# Antibody contacts on a bacterial ArsR family regulator

The target was a bacterial transcriptional regulator of the ArsR family, a group of DNA-binding proteins.

Target sequence: MARAGTSRTFTDTSEDARLAHAKQAPPSTETPPKPAHDLCEVEGFHPEAIARALSDLPDPNEAQRVADLFALLADPSRVRILHALAREELCVCDVAAVTGLSVSAVSHQLRLLRRAGAVAYRKEGRMAYYRLVDTRLAQLLQEVVQDAR

The site spanned helices, strands and loops, and was rich in arginine with a few acidic residues. The binder was an antibody Fv.

Starting sequences: VH: DVQLQESGPSLVKPSQTLSLTCSVTGDSVTSGYWSWIRKFPGNRLEYMGYVSNRGSAWYNPSLKSRISITRDTSKNQYYLDLNSVTTEDTATYYCANDAGLYWGQGTLVTVSA VL: DIVLTQSPATLSVTPGNSVSLSCRASQSDDLTVHWYQQKSHESPRLLIKATSTLMSGIPSRFSGSGSGTDFTLSINSVETEDFGMYFCQQQEETPSTFGGGTKLEIK

Computed backbone of the complex, before any changes:
Amino acid sequence: MARAGTSRTFTDTSEDARLAHAKQAPPSTETPPKPAHDLCEVEGFHPEAIARALSDLPDPNEAQRVADLFALLADPSRVRILHALAREELCVCDVAAVTGLSVSAVSHQLRLLRRAGAVAYRKEGRMAYYRLVDTRLAQLLQEVVQDAR
Amino acid sequence: DVQLQESGPSLVKPSQTLSLTCSVTGDSVTSGYWSWIRKFPGNRLEYMGYVSNRGSAWYNPSLKSRISITRDTSKNQYYLDLNSVTTEDTATYYCANDAGLYWGQGTLVTVSA
Amino acid sequence: DIVLTQSPATLSVTPGNSVSLSCRASQSDDLTVHWYQQKSHESPRLLIKATSTLMSGIPSRFSGSGSGTDFTLSINSVETEDFGMYFCQQQEETPSTFGGGTKLEIK
Repeated sequence: MARAGTSRTFTDTSEDARLAHAKQAPPSTETPPKPAHDLCEVEGFHPEAIARALSDLPDPNEAQRVADLFALLADPSRVRILHALAREELCVCDVAAVTGLSVSAVSHQLRLLRRAGAVAYRKEGRMAYYRLVDTRLAQLLQEVVQDAR
Repeated sequence: DVQLQESGPSLVKPSQTLSLTCSVTGDSVTSGYWSWIRKFPGNRLEYMGYVSNRGSAWYNPSLKSRISITRDTSKNQYYLDLNSVTTEDTATYYCANDAGLYWGQGTLVTVSA
Repeated sequence: DIVLTQSPATLSVTPGNSVSLSCRASQSDDLTVHWYQQKSHESPRLLIKATSTLMSGIPSRFSGSGSGTDFTLSINSVETEDFGMYFCQQQEETPSTFGGGTKLEIK
């Protein structure tokens, strides 16, 4: 897992504007209202700015890995489940008790997390125990939860 | 970044205890799950157990009464003790984080009279 | 214990060709596997976690797939650096287990 879990913002909108951007002054006369768009009135390229932006741009695979990591945190119930598992190796019933969710809802979320490789599962007798194995996800989660408080 | 390194004896006599140390740098031994895995001659791998982020351990039932995995948070190390060894315990021993992303270089331990 | 059977035991390939390595589980209830590469005198290197998630720093010519009891590691256009041993691991049922390995060697 890359360093993708640092506190970077989710801004994909820079690609919407990247065909910038030789500039002309906008017309001074009133025109009909237009939908609000983040578009240049003329198309142009700014080679030096483009070169700086490209110098450490994540490639598509790196970007996908970052997006997949943050998708795991894009559900309030999943955030709470992950936080509980970051503290303790817990069975499904214990996670349900901690989070206030039904056992079936917790089980569903845990299966999703397991298939993503974020948690590991072991059966001991009739109990299924889960642990958070993705340490970079755990570190990211700790940081963002602290910031949200 | 994160690095693991095994240390300990390369030769152990039958019936003795095999004791190994894993030194962890770049991460804390309290921030995850830390495992021991061994590779026998013939390339068979066996997952031995782990120590948890809170210091409790889980052991493979095949080893249960012979194995102990512990840690020392002040040294940022965790340990393997395998009691009553036989020649069948001859293997390369690895420490690794439980996610399998970081591994030590491995240390060959030969059990021989 | 879940037994993971890897086949073939040895796979000879000319660099540039593509290969698929098989890992079959003795039983399955929503199982996933991890794939490792191990070259001579090196420690294992995690390539793929949870059946299909390619790890950071691993070339995109590697991919993983499978479900149920059948899992595959694919290498498109094998390069000389790819020769070595490949292992699958399940970490879902106690105890965690590894496959017996596939040796990828030059033809």

Numbering runs sequentially along each chain. Antibody residues are marked VH or VL, and unmarked residues are the target's. All structures and outcomes here are model predictions, plausible but unchecked by experiment. Each variant was compared with the parent sequence, the best design up to that point.

## The VH contacts and the charged edges

The first variant combined VH Tyr33Pro, VH Tyr50Arg and VL Thr94Ser. Both tyrosines had packed on Arg131, VH Tyr50 also hydrogen-bonded to Glu89 and Arg122, and VL Thr94 bonded to the Lys123 backbone. The set was predicted to be severely damaging, with no reliable binding pose. Removing aromatic packing while adding positive charge beside two arginines may have been responsible.

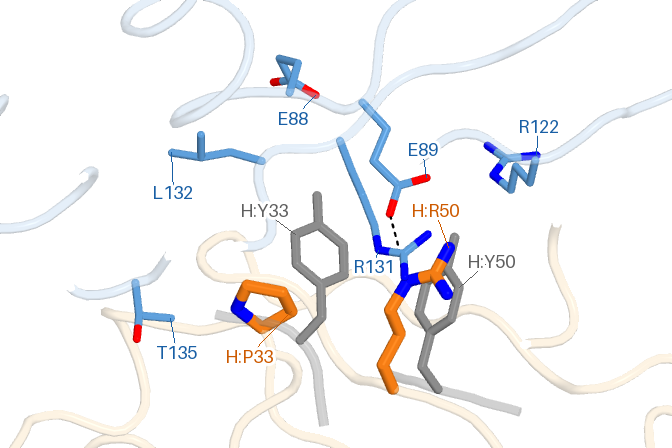
VH Tyr50Arg and VH Tyr33Pro near Glu89, Arg122 and Arg131, with old side chains gray, new ones orange and target residues blue. In every panel, a dashed line is a polar contact in that particular model; a bond that most other predictions lack is treated as absent in the text.

VH Arg54Glu, VH Asp98Leu and VL Asp30Ser replaced residues that formed salt bridges with Glu88, with Arg131, and with Arg114 and Arg115, respectively. This too was predicted to be very damaging. The Fv could not be placed confidently, probably because complementary charges had been removed or reversed across the site.

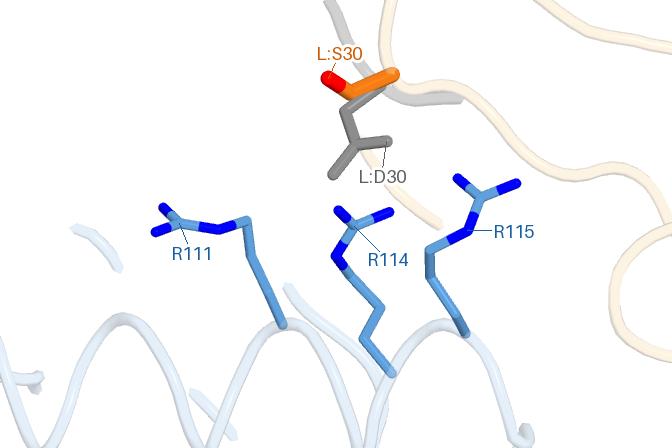
VL Asp30Ser, laid onto the parent's pose, beside Arg111, Arg114 and Arg115.

## The VL loops around Arg114 and Tyr121

Next came VL Gln91Gly, Glu92Asn and Ser96Tyr, all in CDR-L3. The glutamine had grazed Ala120, Tyr121 and Arg131, the glutamate had paired with Arg114, and the serine had no steady contact. The combination was predicted to be advantageous and became the parent sequence. VL Asn92 hydrogen-bonded to Arg114 and, through backbone, to Tyr121, while VL Tyr96 reached the Tyr121 backbone and Arg131. VH Tyr50 gained a bond to Arg131, though VH Tyr102 lost its bond to Arg136. The added hydrogen bonding plausibly outweighed the lost salt bridge.

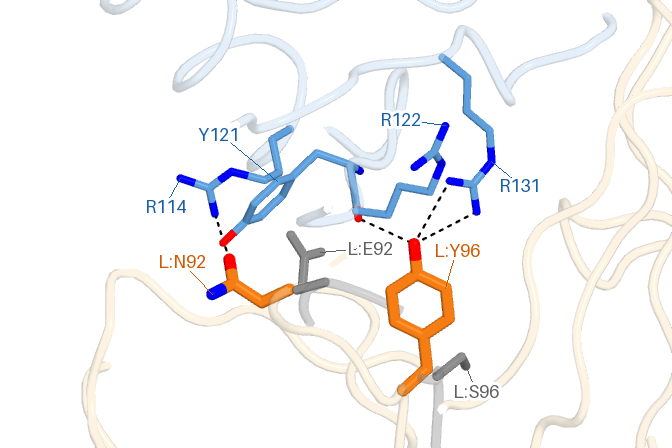
VL Glu92Asn and VL Ser96Tyr with Arg114, Tyr121, Arg122 and Arg131.

VL Asp30Asn, made alone, altered an aspartate that now bridged Arg111, Arg114 and Arg115. The prediction was that it would be damaging. Asparagine kept the packing on Arg111 and the backbone bond to Arg114, but the salt bridges disappeared and the pose shifted. Since the two side chains are so similar in shape, charge was probably what mattered.

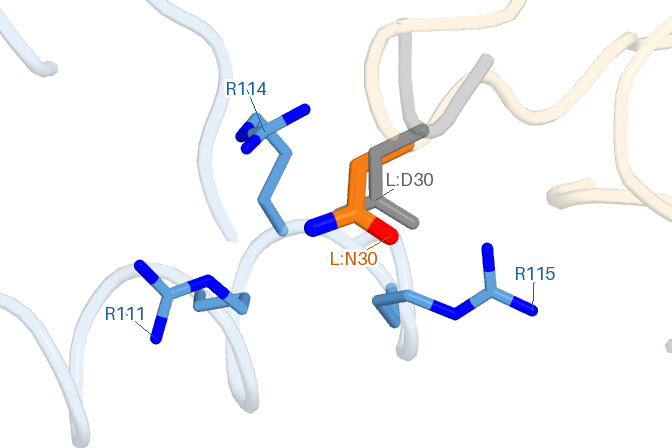
VL Asp30Asn facing Arg111, Arg114 and Arg115.

## The strands bearing Arg122 and Arg131

VH Trp58Val, VH Asp98Tyr and VL Leu31Gly changed residues that had packed on Arg122, paired with Arg131 and brushed Arg115, respectively. Together they were predicted to be highly damaging, and no dependable pose emerged. Losing both a broad ring against one arginine and a countercharge for another seemed the likely cause.

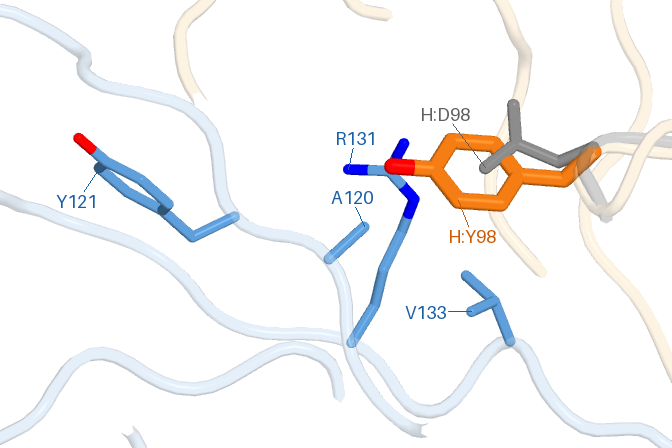
VH Asp98Tyr, laid onto the parent's pose, near Tyr121, Arg131 and Val133.

Another variant carried VH Arg54Ser, VH Trp58Gly and VL Thr94Ser. The arginine had paired with Glu88, despite lying near Arg87, and the other two had packed on Arg122. Predicted to be severely damaging, it yielded no credible complex, perhaps because the smaller residues left Glu88 and Arg122 poorly covered.

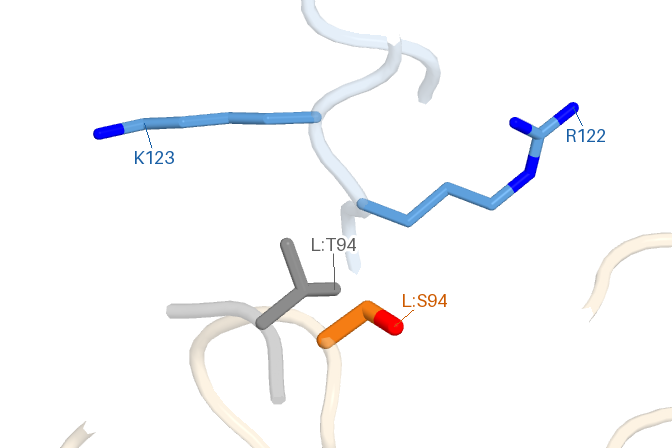
VL Thr94Ser beside Arg122 and Lys123.

VH Arg54Ser and VH Trp58Gly were then combined with VL Gly91Asn, at a position that only grazed Tyr121. The predicted effect was again very damaging, with the pose uncertain. This cast suspicion on the shared VH substitutions without separating them.

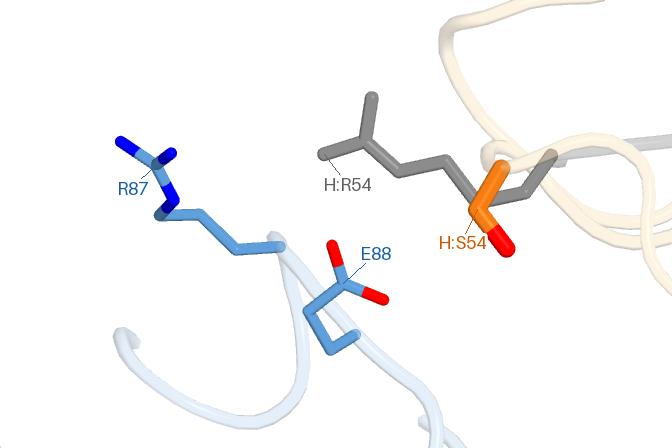
VH Arg54Ser near Arg87 and Glu88.

VL Gly91Pro changed that same lightly touching glycine on its own. It was predicted to be advantageous and was carried forward. Proline merely brushed Ala120, so contacts did not explain the gain; it may have stiffened CDR-L3 in a useful shape.

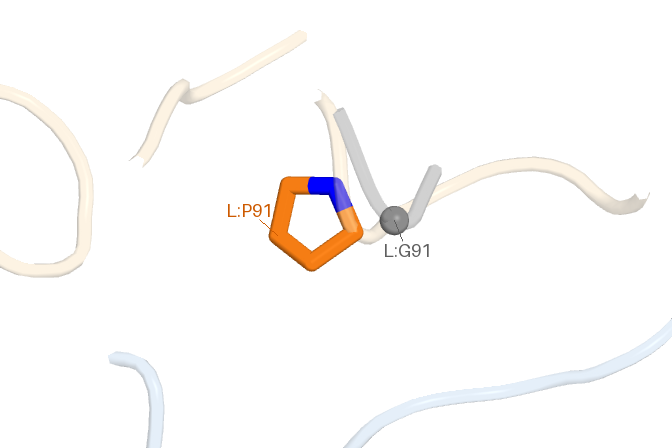
VL Gly91Pro, with no target residue close enough to be drawn.

Three conservative substitutions followed: VH Asp98Glu, VL Met55Leu and VL Thr94Ser. The aspartate had paired with Arg131, the methionine had grazed Arg65, and the threonine had contacted Arg122 and the Lys123 backbone. The model predicted the set to be damaging. VL Ser94 kept those contacts, and VH Glu98 kept the salt bridge while adding packing on Val133. VL Leu55 lost touch with the target and VH Tyr50 stopped packing on Glu89, but no single cause stood out.

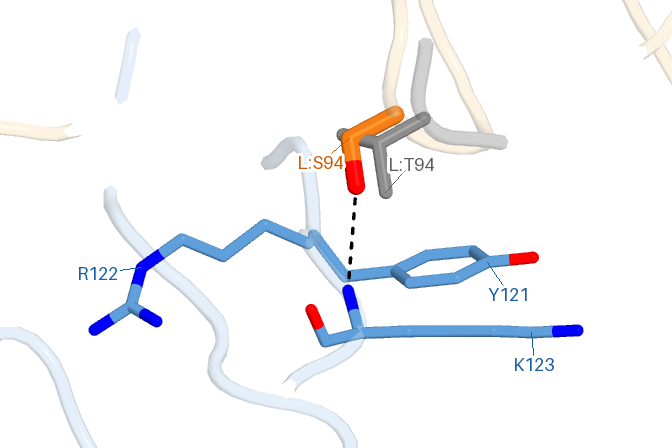
VL Thr94Ser with Tyr121, Arg122 and Lys123.

VH Asp98Glu was then tried alone, lengthening the partner of Arg131. It was predicted to be damaging here as well, although the salt bridge persisted and packing on Val133 was added. The contacts offered no explanation, but the shorter acid may simply have fitted better.

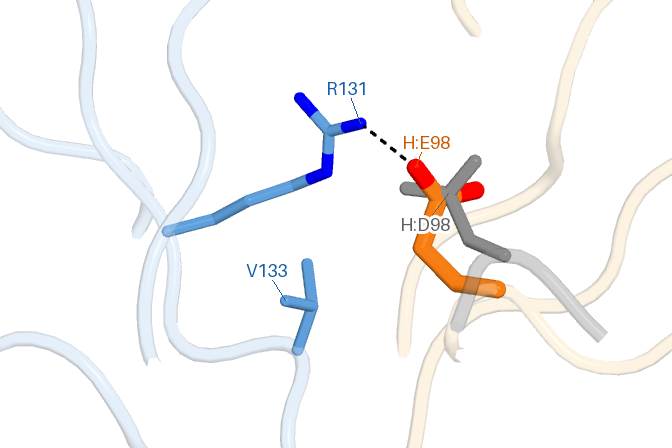
VH Asp98Glu beside Arg131 and Val133.

VH Trp58Tyr, VL Pro91Asn and VL Tyr96Phe altered the ring on Arg122, the proline near Ala120, and the tyrosine bonded to Tyr121 and Arg131. This variant was predicted to be strongly damaging. Both new rings packed on Arg122, but phenylalanine, lacking a hydroxyl, made neither hydrogen bond, and VH Tyr50 lost its bond to Arg131. A disrupted polar network probably contributed, as might the loss of proline.

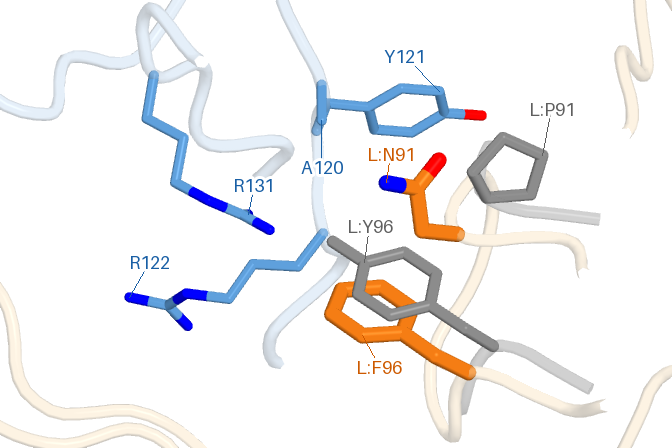
VL Tyr96Phe and VL Pro91Asn near Ala120, Tyr121, Arg122 and Arg131.

## The loops around Glu88 and Gly117

VH Arg54Ser, VL Ala50Pro and VL Thr94Ser replaced the partners of Glu88, of Ala116, and of Arg122 and Lys123, respectively. The predicted result was severely damaging. VL Ser94 preserved its contacts and VL Pro50 packed on Ala116 and Gly117, but VH Ser54 scarcely reached Glu88, and VL Lys49 lost its salt bridge to Asp134. Those missing charge pairs were the likeliest explanation.

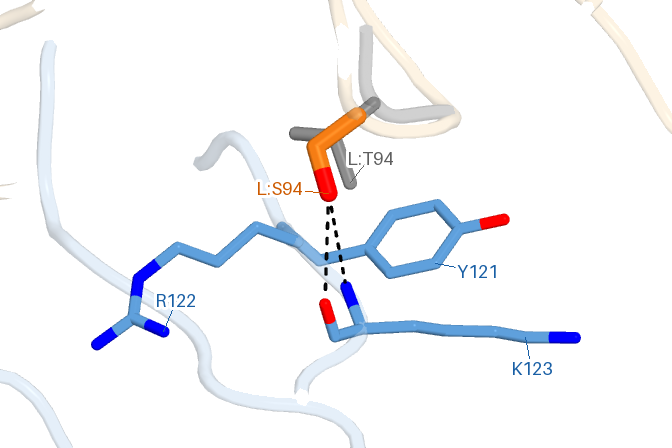
VL Thr94Ser next to Tyr121, Arg122 and Lys123.

In VH Tyr33Trp, VH Asn53Asp and VL Ala50Gly, the original residues had packed on Arg131, grazed Ala86 and Arg87, and packed on Ala116. Their joint replacement was predicted to be very damaging and gave no trustworthy pose. Tryptophan may have been too bulky, or the new acid too near Glu88 and Glu89.

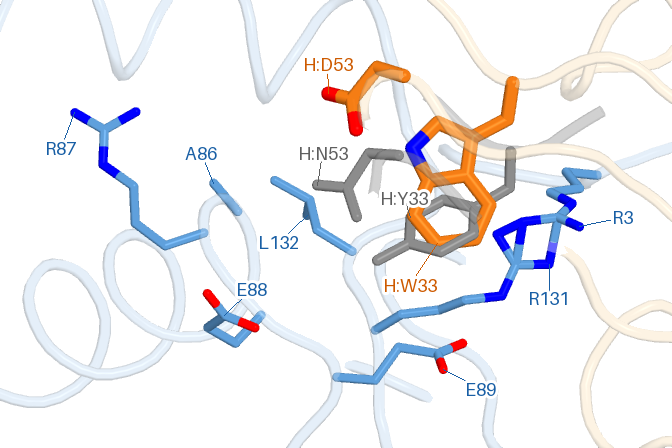
VH Tyr33Trp and VH Asn53Asp near Ala86, Arg87, Glu88, Glu89 and Arg131.

VH Tyr50Lys and VH Arg54Tyr came with VL Ser56Gln. The tyrosine had bonded to and packed on Glu89, Arg122 and Arg131, the arginine had paired with Glu88, and the serine had brushed Arg65. Severe damage was predicted, with no convincing pose. Like arginine earlier, lysine at VH 50 probably suited the neighbouring arginines poorly, and Glu88 was also deprived of its countercharge.

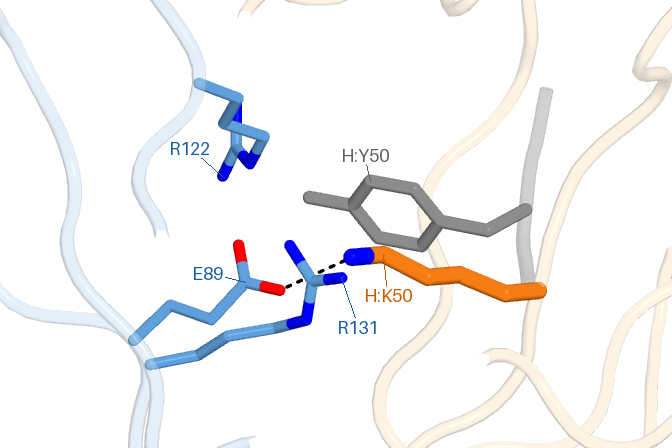
VH Tyr50Lys among Glu89, Arg122 and Arg131.

## CDR-H3 and the Val133 to Arg136 segment

VH Tyr33Ile, Ser52Asn and Ala99Asp changed a residue packed on Arg131 and two that only grazed Glu89 and Val133, respectively. The trio was predicted to be advantageous and became the parent sequence. VH Ile33 still packed on Arg131, and VH Asn52 hydrogen-bonded to Glu89. VH Asp99 packed on Val133 and bonded to the backbone and side chain of Thr135, despite the like charge of nearby Asp134. VH Asn97 also gained a bond to Thr135, and VL Lys49 one to the Gly117 backbone. Turning marginal contacts into hydrogen bonds probably helped.

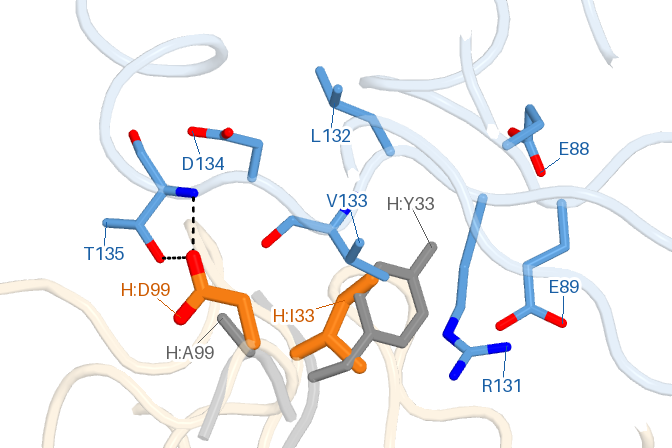
VH Tyr33Ile and VH Ala99Asp with Glu89, Arg131, Val133, Asp134 and Thr135.

VH Asn52Ser, Asp98Glu and Asp99Gly then altered the partners of Glu89, Arg131 and Thr135. This was predicted to be highly damaging. VH Glu98 held its salt bridge, but VH Ser52 made no steady contact and VH Gly99 only skimmed Val133. The lost hydrogen bonds likely compounded the cost of glutamate seen earlier.

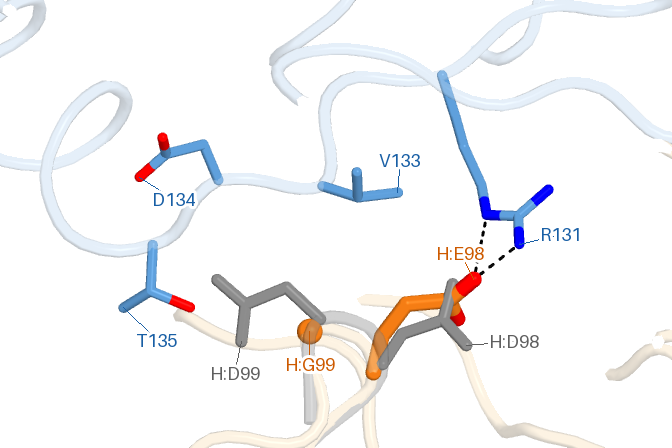
VH Asp98Glu and VH Asp99Gly beside Arg131, Val133, Asp134 and Thr135.

VH Asn97Thr, VL Asp30Trp and VL Met55Tyr replaced residues that had bonded to Thr135, bridged Arg111, Arg114 and Arg115, and grazed Arg65. The variant was predicted to be strongly damaging. VL Tyr55 packed on Arg136, but VH Thr97 lost the hydrogen bond and VL Trp30 hardly met the arginines. New packing apparently could not replace those polar contacts.

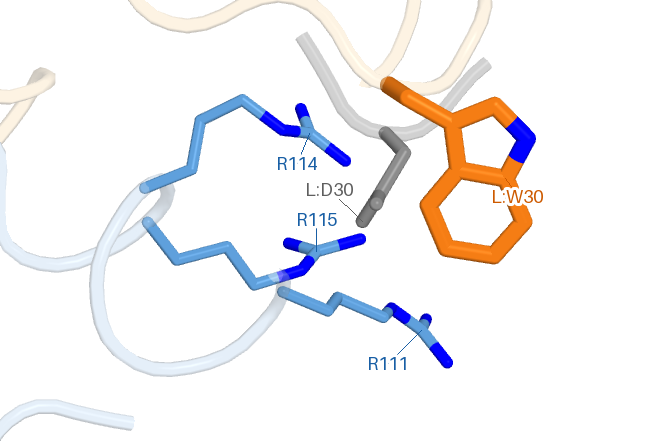
VL Asp30Trp facing Arg111, Arg114 and Arg115.

## The assembled interface

The best design carried VH Tyr33Ile, Ser52Asn and Ala99Asp with VL Gln91Pro, Glu92Asn and Ser96Tyr. It was predicted to be far better than the start, with a confidently modelled interface.

Final sequences: VH: DVQLQESGPSLVKPSQTLSLTCSVTGDSVTSGIWSWIRKFPGNRLEYMGYVNNRGSAWYNPSLKSRISITRDTSKNQYYLDLNSVTTEDTATYYCANDDGLYWGQGTLVTVSA VL: DIVLTQSPATLSVTPGNSVSLSCRASQSDDLTVHWYQQKSHESPRLLIKATSTLMSGIPSRFSGSGSGTDFTLSINSVETEDFGMYFCQQPNETPYTFGGGTKLEIK

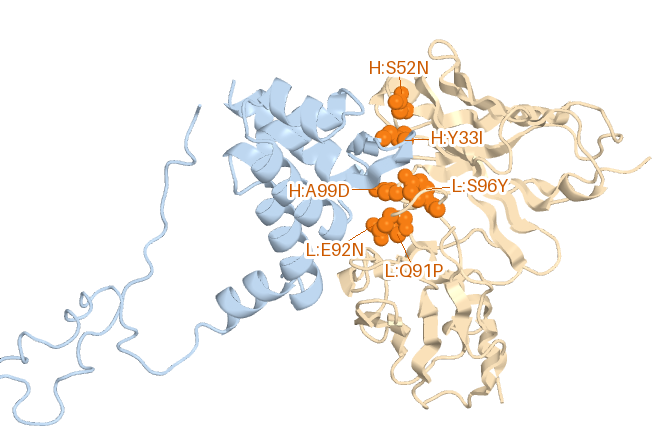
The whole final complex, with the target pale blue, the binder pale orange and side chains that differ from the start as orange spheres.

The predictions favored matched charges: aspartate at VL 30 for Arg111, Arg114 and Arg115, aspartate at VH 98 for Arg131, and basic residues at VH 54 and VL 49 for Glu88 and Asp134. Along the strands, they favored hydrogen-bonding tyrosines at VH 50 and VL 96, tryptophan at VH 58 against Arg122, and proline at VL 91. Isoleucine sufficed at VH 33, while short polar side chains at VH 52, 97 and 99 engaged Glu89 and Thr135.

Single substitutions argued most clearly against neutralizing VL Asp30 or lengthening VH Asp98. Less directly, since these changes came in combinations, the predictions disfavored positive charge at VH 50, small residues at VH 58, and losing either VH Arg54 or the hydroxyl of VL Tyr96.